The target is a GAF domain-containing protein from Actinomycetota.

Target sequence: MRACGLEALERILSDDGEPDDVLRSAVGALAEEPALVWAGVAFLEENELELGPQAGEPDEARRRRFPIVYNGSPVGELWVDGDSDSDFLAHVADLLSTHVLIGWDTRGERWDP

Starting nanobody, numbered sequentially along the chain: ELQLVESGGGLVQAGGSLTVSCAASGDIKDLYSMGWSRQAPGKERELVAEILFGGVTLYADTVKGRFTISRDNAKNTLYLQMNSLKPEDTAMYYCAAMDGYSGALGFDHWGQGTQVTVSG

Modelled complex:
């Protein structure tokens, strides 16, 4: 699949869909980036990082963490396995912030790949 | 580049307490996180405790309730208070920091480590 990079992810993240559906689409698109093999979003809940939506084949030795911050507070992290551009991934993490915050409020809901 | 120097390790009896410290060469107040990882002989390095900006603390299940991470931004120092120590806590303890975006294994600055040995 040809990735459109940042513009494709911005369109996914701008949709009015359910936050968890948007997050699943975003990690799916990231996992298709040529330099990445896996992507996931971890939510910060009660002093724990809990992995939610994810896509691809994990390779933990290559895992990188990108903070997701909303209004000055950490709300989660974007995790990727691979070597994509750090500025690109940092910007994606910034775009995820409101979706991660909203998805956090859906108590008891399970995350499915 | 930010440099991290650990101190305070040593030999301690099971059930005892020990505090390790990490002095940073620069301001730590704007770092995303600082933390402690440990590596026992023949094992992989594992994250033990992490403190994020804003004061959120994260702990490995194996140390919850026994270890306390803290930092003093005015002194540019990170601490790990370890109570109720067990022989399985024996390891080299590494101070680590993440400035903005992580390098490999989640942190982009590492200290040299300080040995903690729990006997009995």
């Amino acid at each position: 699949m040809r990735a459109c990079g940042l513009e494709a992810l911005e369109r996914i993240l701008s949709d009015d869909g359910e936050p968890d559906d948007v997050l699943r689409s975003a990690v799916g698109a990231l996992a298709e980036e040529p330099a990445l093999v896996w992507a996931g979003v971890a939510f910060l809940e009660e002093n724990e990082l809990e992995l939610g939506p994810q896509a691809g084949e994990p390779d933990e030795a290559r895992r990188r963490r990108f903070p997701i911050v909303y209004n000055g507070s950490p709300v989660g992290e974007l995790w990727v396995d691979g070597d994509s551009d750090s500025d690109f991934l940092a910007h994606v993490a910034d775009l995820l912030s409101t979706h991660v915050l909203i998805g956090w409020d859906t108590r008891g809901e399970r995350w499915d790949p | 580049e930010l440099q991290l120097v650990e101190s305070g390790g040593g030999l301690v009896q099971a059930g005892g307490s020990l505090t390790v410290s990490c002095a940073a060469s620069g301001d730590i107040k704007d770092l995303y996180s600082m933390g402690w990882s440990r590596q026992a002989p023949g094992k992989e390095r594992e994250l033990v405790a992490e403190i994020l900006f804003g004061g959120v603390t994260l702990y490995a299940d194996t140390v919850k309730g026994r270890f306390t991470i803290s930092r003093d931004n005015a002194k540019n120092t990170l601490y790990l208070q370890m109570n109720s120590l067990k022989p399985e806590d024996t390891a080299m303890y590494y101070c680590a920091a993440m400035d903005g975006y992580s390098g490999a294994l989640g942190f982009d600055h590492w200290g040299q480590g300080t040995q903690v040995t729990v006997s009995g």

All structures and binding outcomes here are computational predictions, and none has been measured in an experiment.

The first trial, F53→M in the binder's CDR2, is computed to be favorable. Phenylalanine rests against the target's V69, G72 and P74, while methionine keeps V69 and P74 and lets go of G72. A flexible, nonpolar side chain may fit this small hydrophobic patch better than a rigid ring. This variant becomes the parent, the best design so far, on which the next substitution is made.

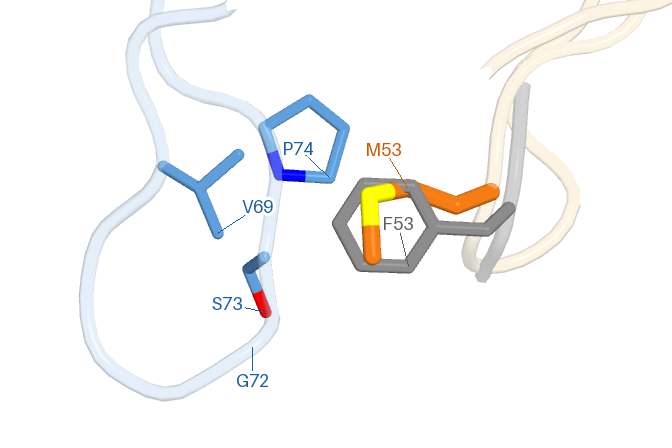
F53→M beside target V69, G72 and P74, with the old side chain in gray, the new one in orange and target residues in blue. Each close-up shows one of several predicted models, with close polar atoms joined by dashes; the text goes by what most predictions agree on, which may be fewer bonds.

At the same position, M53→K brings a large predicted loss. Methionine's packing on target V69 and P74 gives way to a complex that cannot be placed with confidence. Lysine is also long and flexible, so its charge is the likely problem on this nonpolar patch.

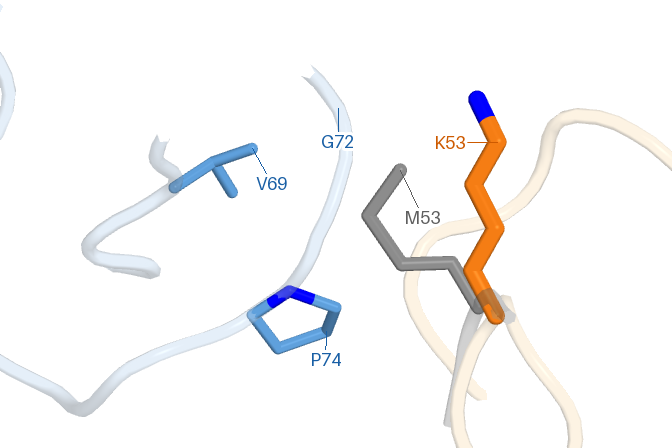
M53→K with target V69, G72 and P74.

In CDR1, Y32→F underperforms the parent by a wide margin in silico. The tyrosine lies against target P67 and E77 and hydrogen-bonds to E77, whereas the phenylalanine variant has no reliable pose. Only a hydroxyl has been removed, which suggests that the bond to E77 helps anchor the binder.

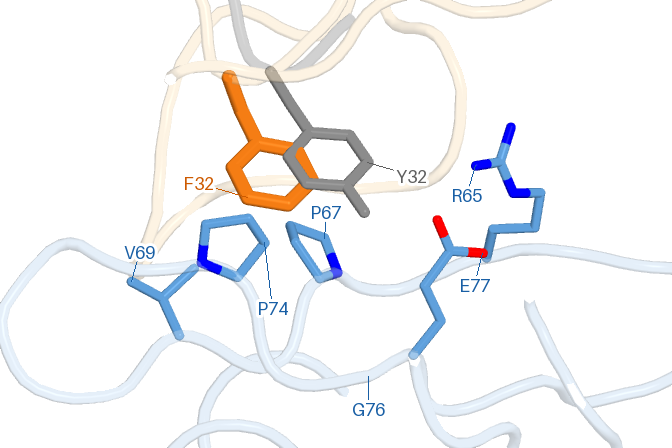
Y32→F near target P67, P74 and E77.

Y32→W is computed to be strongly unfavorable. Tryptophan can donate a hydrogen bond, yet no convincing arrangement replaces tyrosine's hold on target P67 and E77. Its larger ring and differently placed donor may be hard for this parent to accommodate.

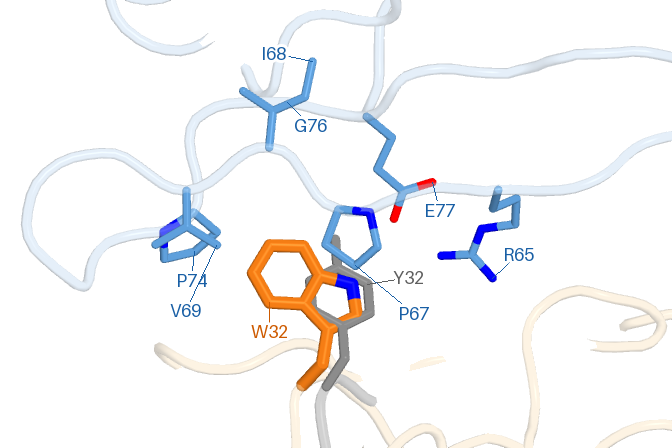
Y32→W among target P67, V69, P74 and E77.

Back in CDR2, M53→N gives a large predicted loss. Where methionine covers target V69 and P74, asparagine only grazes P74, and the binder's Y101 also loses its contact with target A90. Asparagine is probably too short and polar to cover the patch.

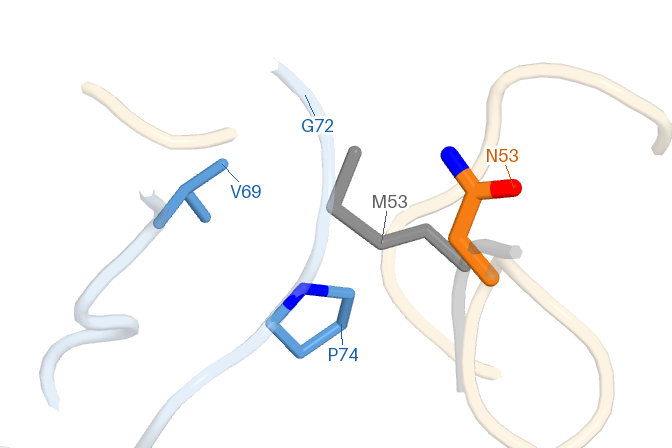
M53→N alongside target V69, G72 and P74.

One residue earlier, L52→W falls far below the parent in silico. Leucine sits against target L44 and P74, and with tryptophan the binding geometry becomes uncertain. Both side chains are hydrophobic, so size or shape is the more plausible cause.

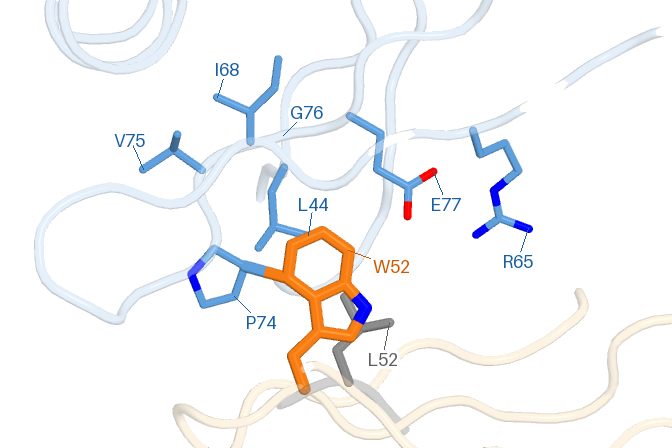
L52→W with target L44, R65, P74 and E77.

In CDR3, L105→G is a predicted gain. Leucine only brushes target A61, R63 and R64. Glycine forms a backbone-to-backbone hydrogen bond with target R65, and the binder's neighboring A104 gains a backbone hydrogen bond to target R64. Shedding a bulky side chain that does little packing may let the loop settle against this target strand. The parent now carries M53 and G105.

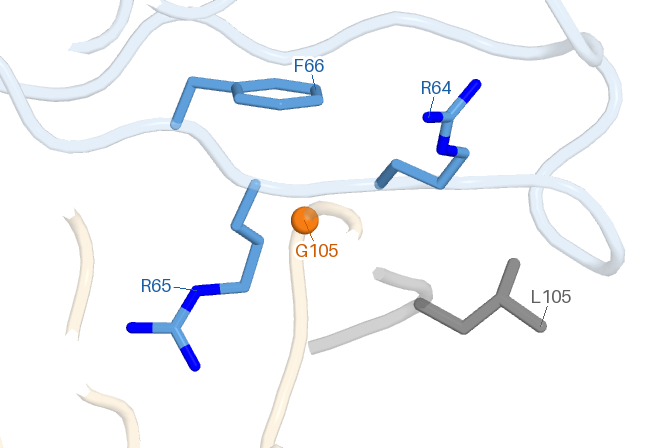
L105→G by target R64, R65 and F66, with the old binder overlaid on the new pose.

On this parent, Y32→R is computed to be highly unfavorable. Arginine could in principle pair with target E77, but tyrosine's contacts with P67 and E77 are replaced by no dependable pose. A complementary charge apparently cannot stand in for a ring that packs while holding its donor in place.

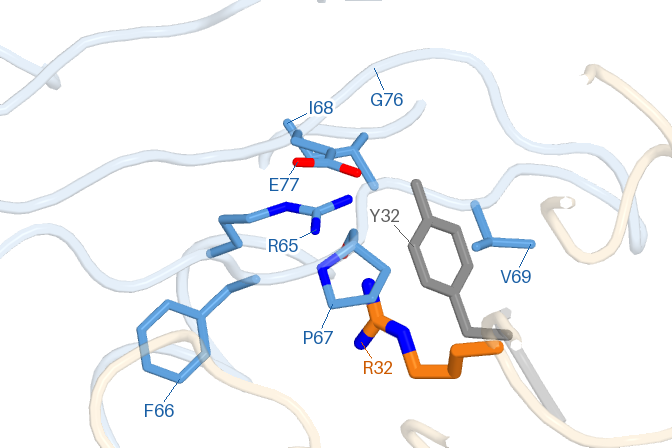
Y32→R near target R65, P67 and E77, with the variant overlaid on the parent's pose.

M53→R underperforms in silico. Arginine trades the packing on target V69 and P74 for a hydrogen bond to the backbone of target G72, while the binder's Y32 picks up contact with P74. The new interactions seem not to repay the loss of methionine's nonpolar cover.

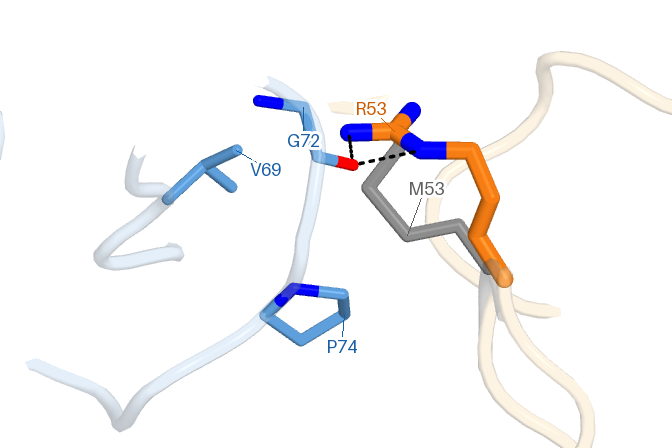
M53→R next to target V69, G72 and P74.

In CDR3, G105→D is computed to be roughly neutral. Aspartate makes no steady contact with the target, and both glycine's bond to target R65 and the bond from binder A104 to target R64 disappear. Those bonds are therefore unlikely to be the whole reason L105→G helps. Removing leucine may matter more, an explanation that fits both glycine and aspartate. The parent keeps G105.

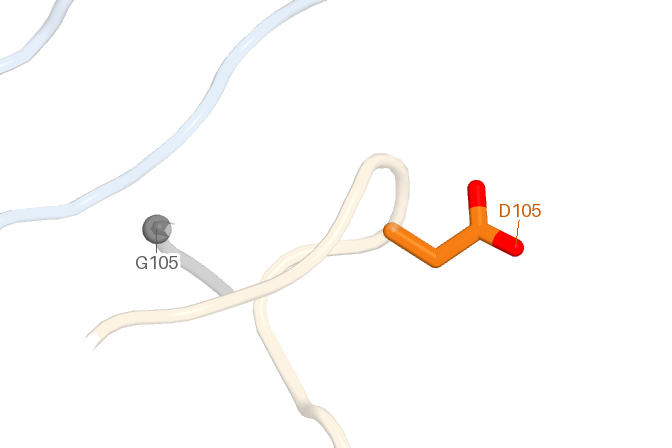
G105→D with the old binder overlaid on the new pose and no target residue near enough to draw.

Y32→W, tried again now that the parent carries G105, is a predicted loss. This time tryptophan keeps the packing on target P67 and E77, hydrogen-bonds to E77 and also reaches P74. The setback is milder than before, but the contacts do not explain why tyrosine still comes out ahead.

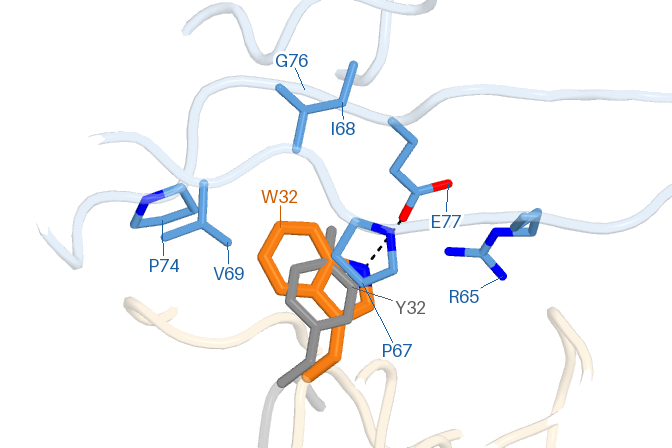
Y32→W with target P67, P74 and E77 around it.

The CDR3 substitution G103→A about matches the parent in silico. Either residue makes only glancing contact with target F66 and S86. Elsewhere, binder M98 gains packing on target P67 while binder A104 loses its bond to target R64. The added methyl group seems to offer no net benefit, and G103 stays.

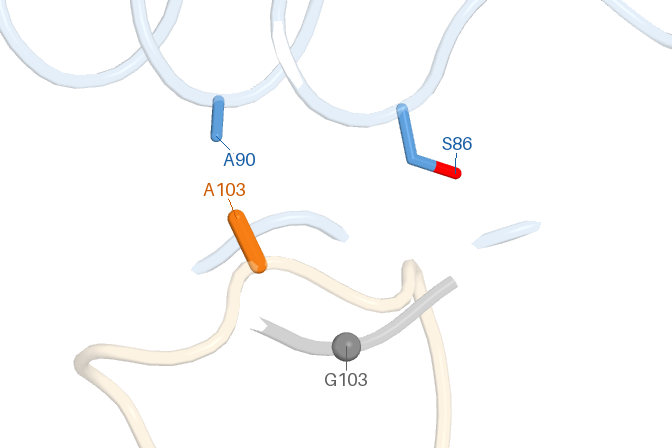
G103→A near target S86 and A90.

Next door, A104→P produces a steep predicted loss. Alanine's backbone hydrogen-bonds to target R64, and the proline variant finds no well-defined position on the target. Since other variants give up that bond at no evident cost, the likelier cause is proline itself, which restricts the backbone, lacks an amide hydrogen and may distort the loop.

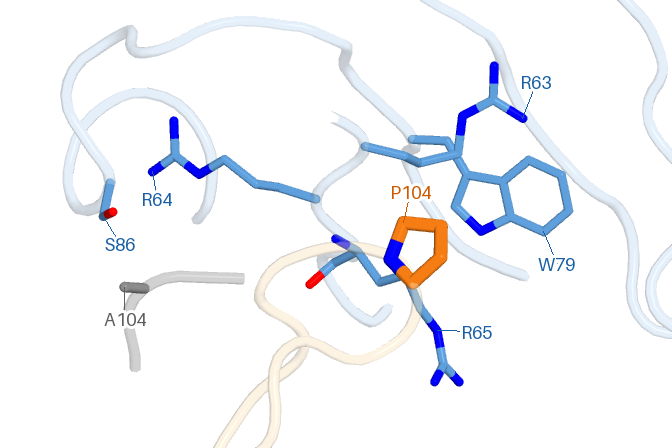
A104→P by target R63, R64 and R65, with the variant overlaid on the parent's pose.

In CDR2, L52→K is computed to be very unfavorable. Leucine only skims target L44 in this parent, yet with lysine the complex has no trustworthy pose. So light a contact does not account for so large an effect. Together with the tryptophan result, it hints that this spot tolerates neither charge nor much extra bulk.

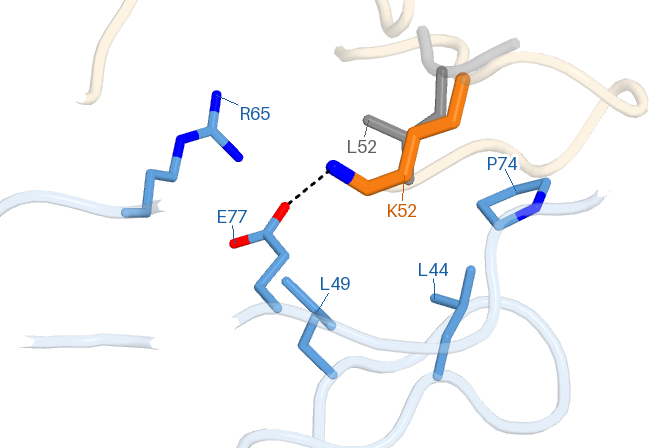
L52→K among target L44, L49, R65 and P74.

Y32→A underperforms heavily in silico. Alanine still touches target P67 but loses both the packing and the hydrogen bond with E77. A new contact between binder M98 and target P67 does not make up the difference, again suggesting that tyrosine's reach to E77 matters.

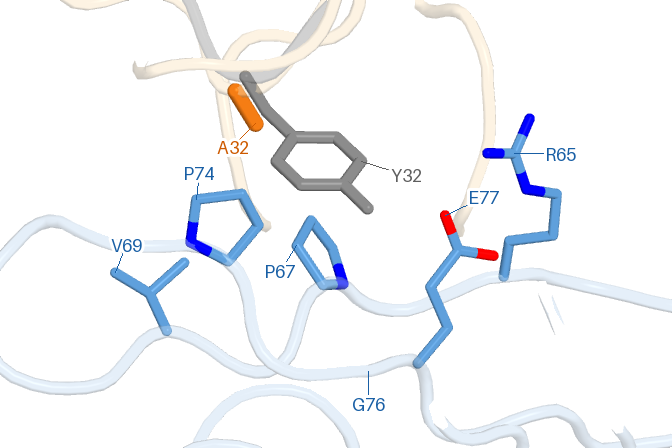
Y32→A beside target P67 and E77.

The CDR2 substitution E50→Y results in a large predicted loss. Glutamate forms a salt bridge with target R65. With tyrosine, the binder adopts a different pose in which the new ring meets target P74 and hydrogen-bonds to E77. The charge pair probably helps set the binder's orientation, and the replacement contacts appear to be a poor exchange.

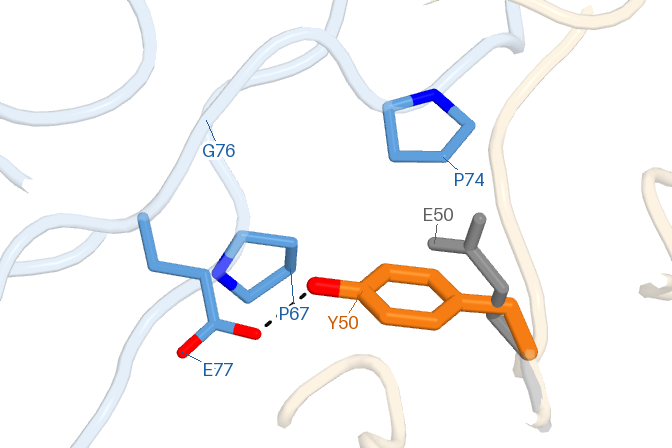
E50→Y near target P67, P74 and E77, with the old binder overlaid on the new pose.

In CDR3, G100→L outperforms the parent in silico. Glycine scarcely reaches target P67, whereas leucine packs against it, and binder M98 now does too. A nonpolar side chain plausibly covers a part of the proline ring that glycine leaves exposed. The substitution is kept.

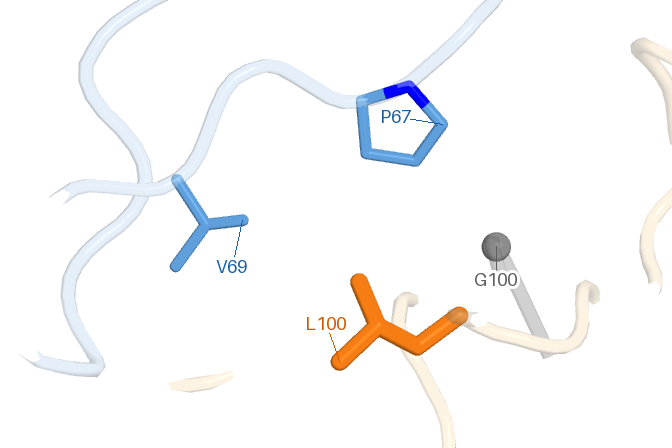
G100→L with target P67 and V69.

The best design of the series combines F53→M, L105→G and G100→L. It far outperforms the starting nanobody in silico, and its interface is predicted with moderate confidence.

Final sequence: ELQLVESGGGLVQAGGSLTVSCAASGDIKDLYSMGWSRQAPGKERELVAEILMGGVTLYADTVKGRFTISRDNAKNTLYLQMNSLKPEDTAMYYCAAMDLYSGAGGFDHWGQGTQVTVSG

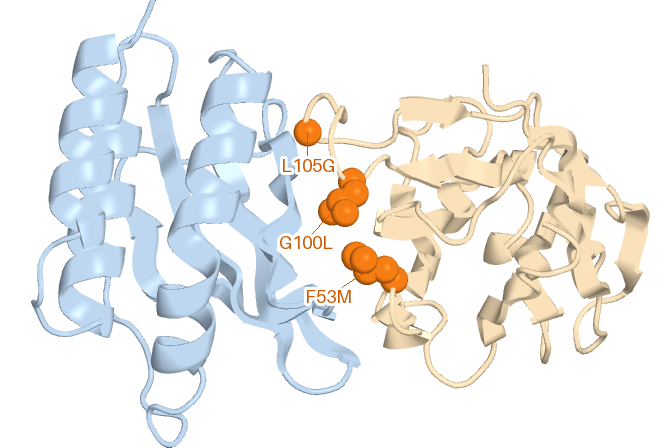
The final complex, with the target in pale blue, the binder in pale orange and side chains that differ from the start as orange spheres.

Against this target, the predictions favor a binder with well-placed polar anchors among moderately sized hydrophobic side chains. Binder position 32 does best as tyrosine, whose ring packs against target P67 while its hydroxyl can bond to E77. Phenylalanine, tryptophan, arginine and alanine all fall short. Position 50 favors glutamate, paired with target R65. The nonpolar contacts come from binder L52 on target L44 and P74, binder M53 on target V69 and P74, and binder M98 and L100 on target P67.

Further along CDR3, the predictions favor a loop that can lie close to target R64 and R65, with alanine at binder position 104 and glycine or aspartate rather than leucine at 105. The modelled interface also includes binder V56, T57 and L58 along target L44 and N47 to L49, plus a salt bridge from framework K64 to target E48, although no trial tests these. The changes to avoid, on this computed evidence, are charged or polar side chains at binder position 53, charge or a large ring at 52, proline at 104, and giving up either Y32 or E50.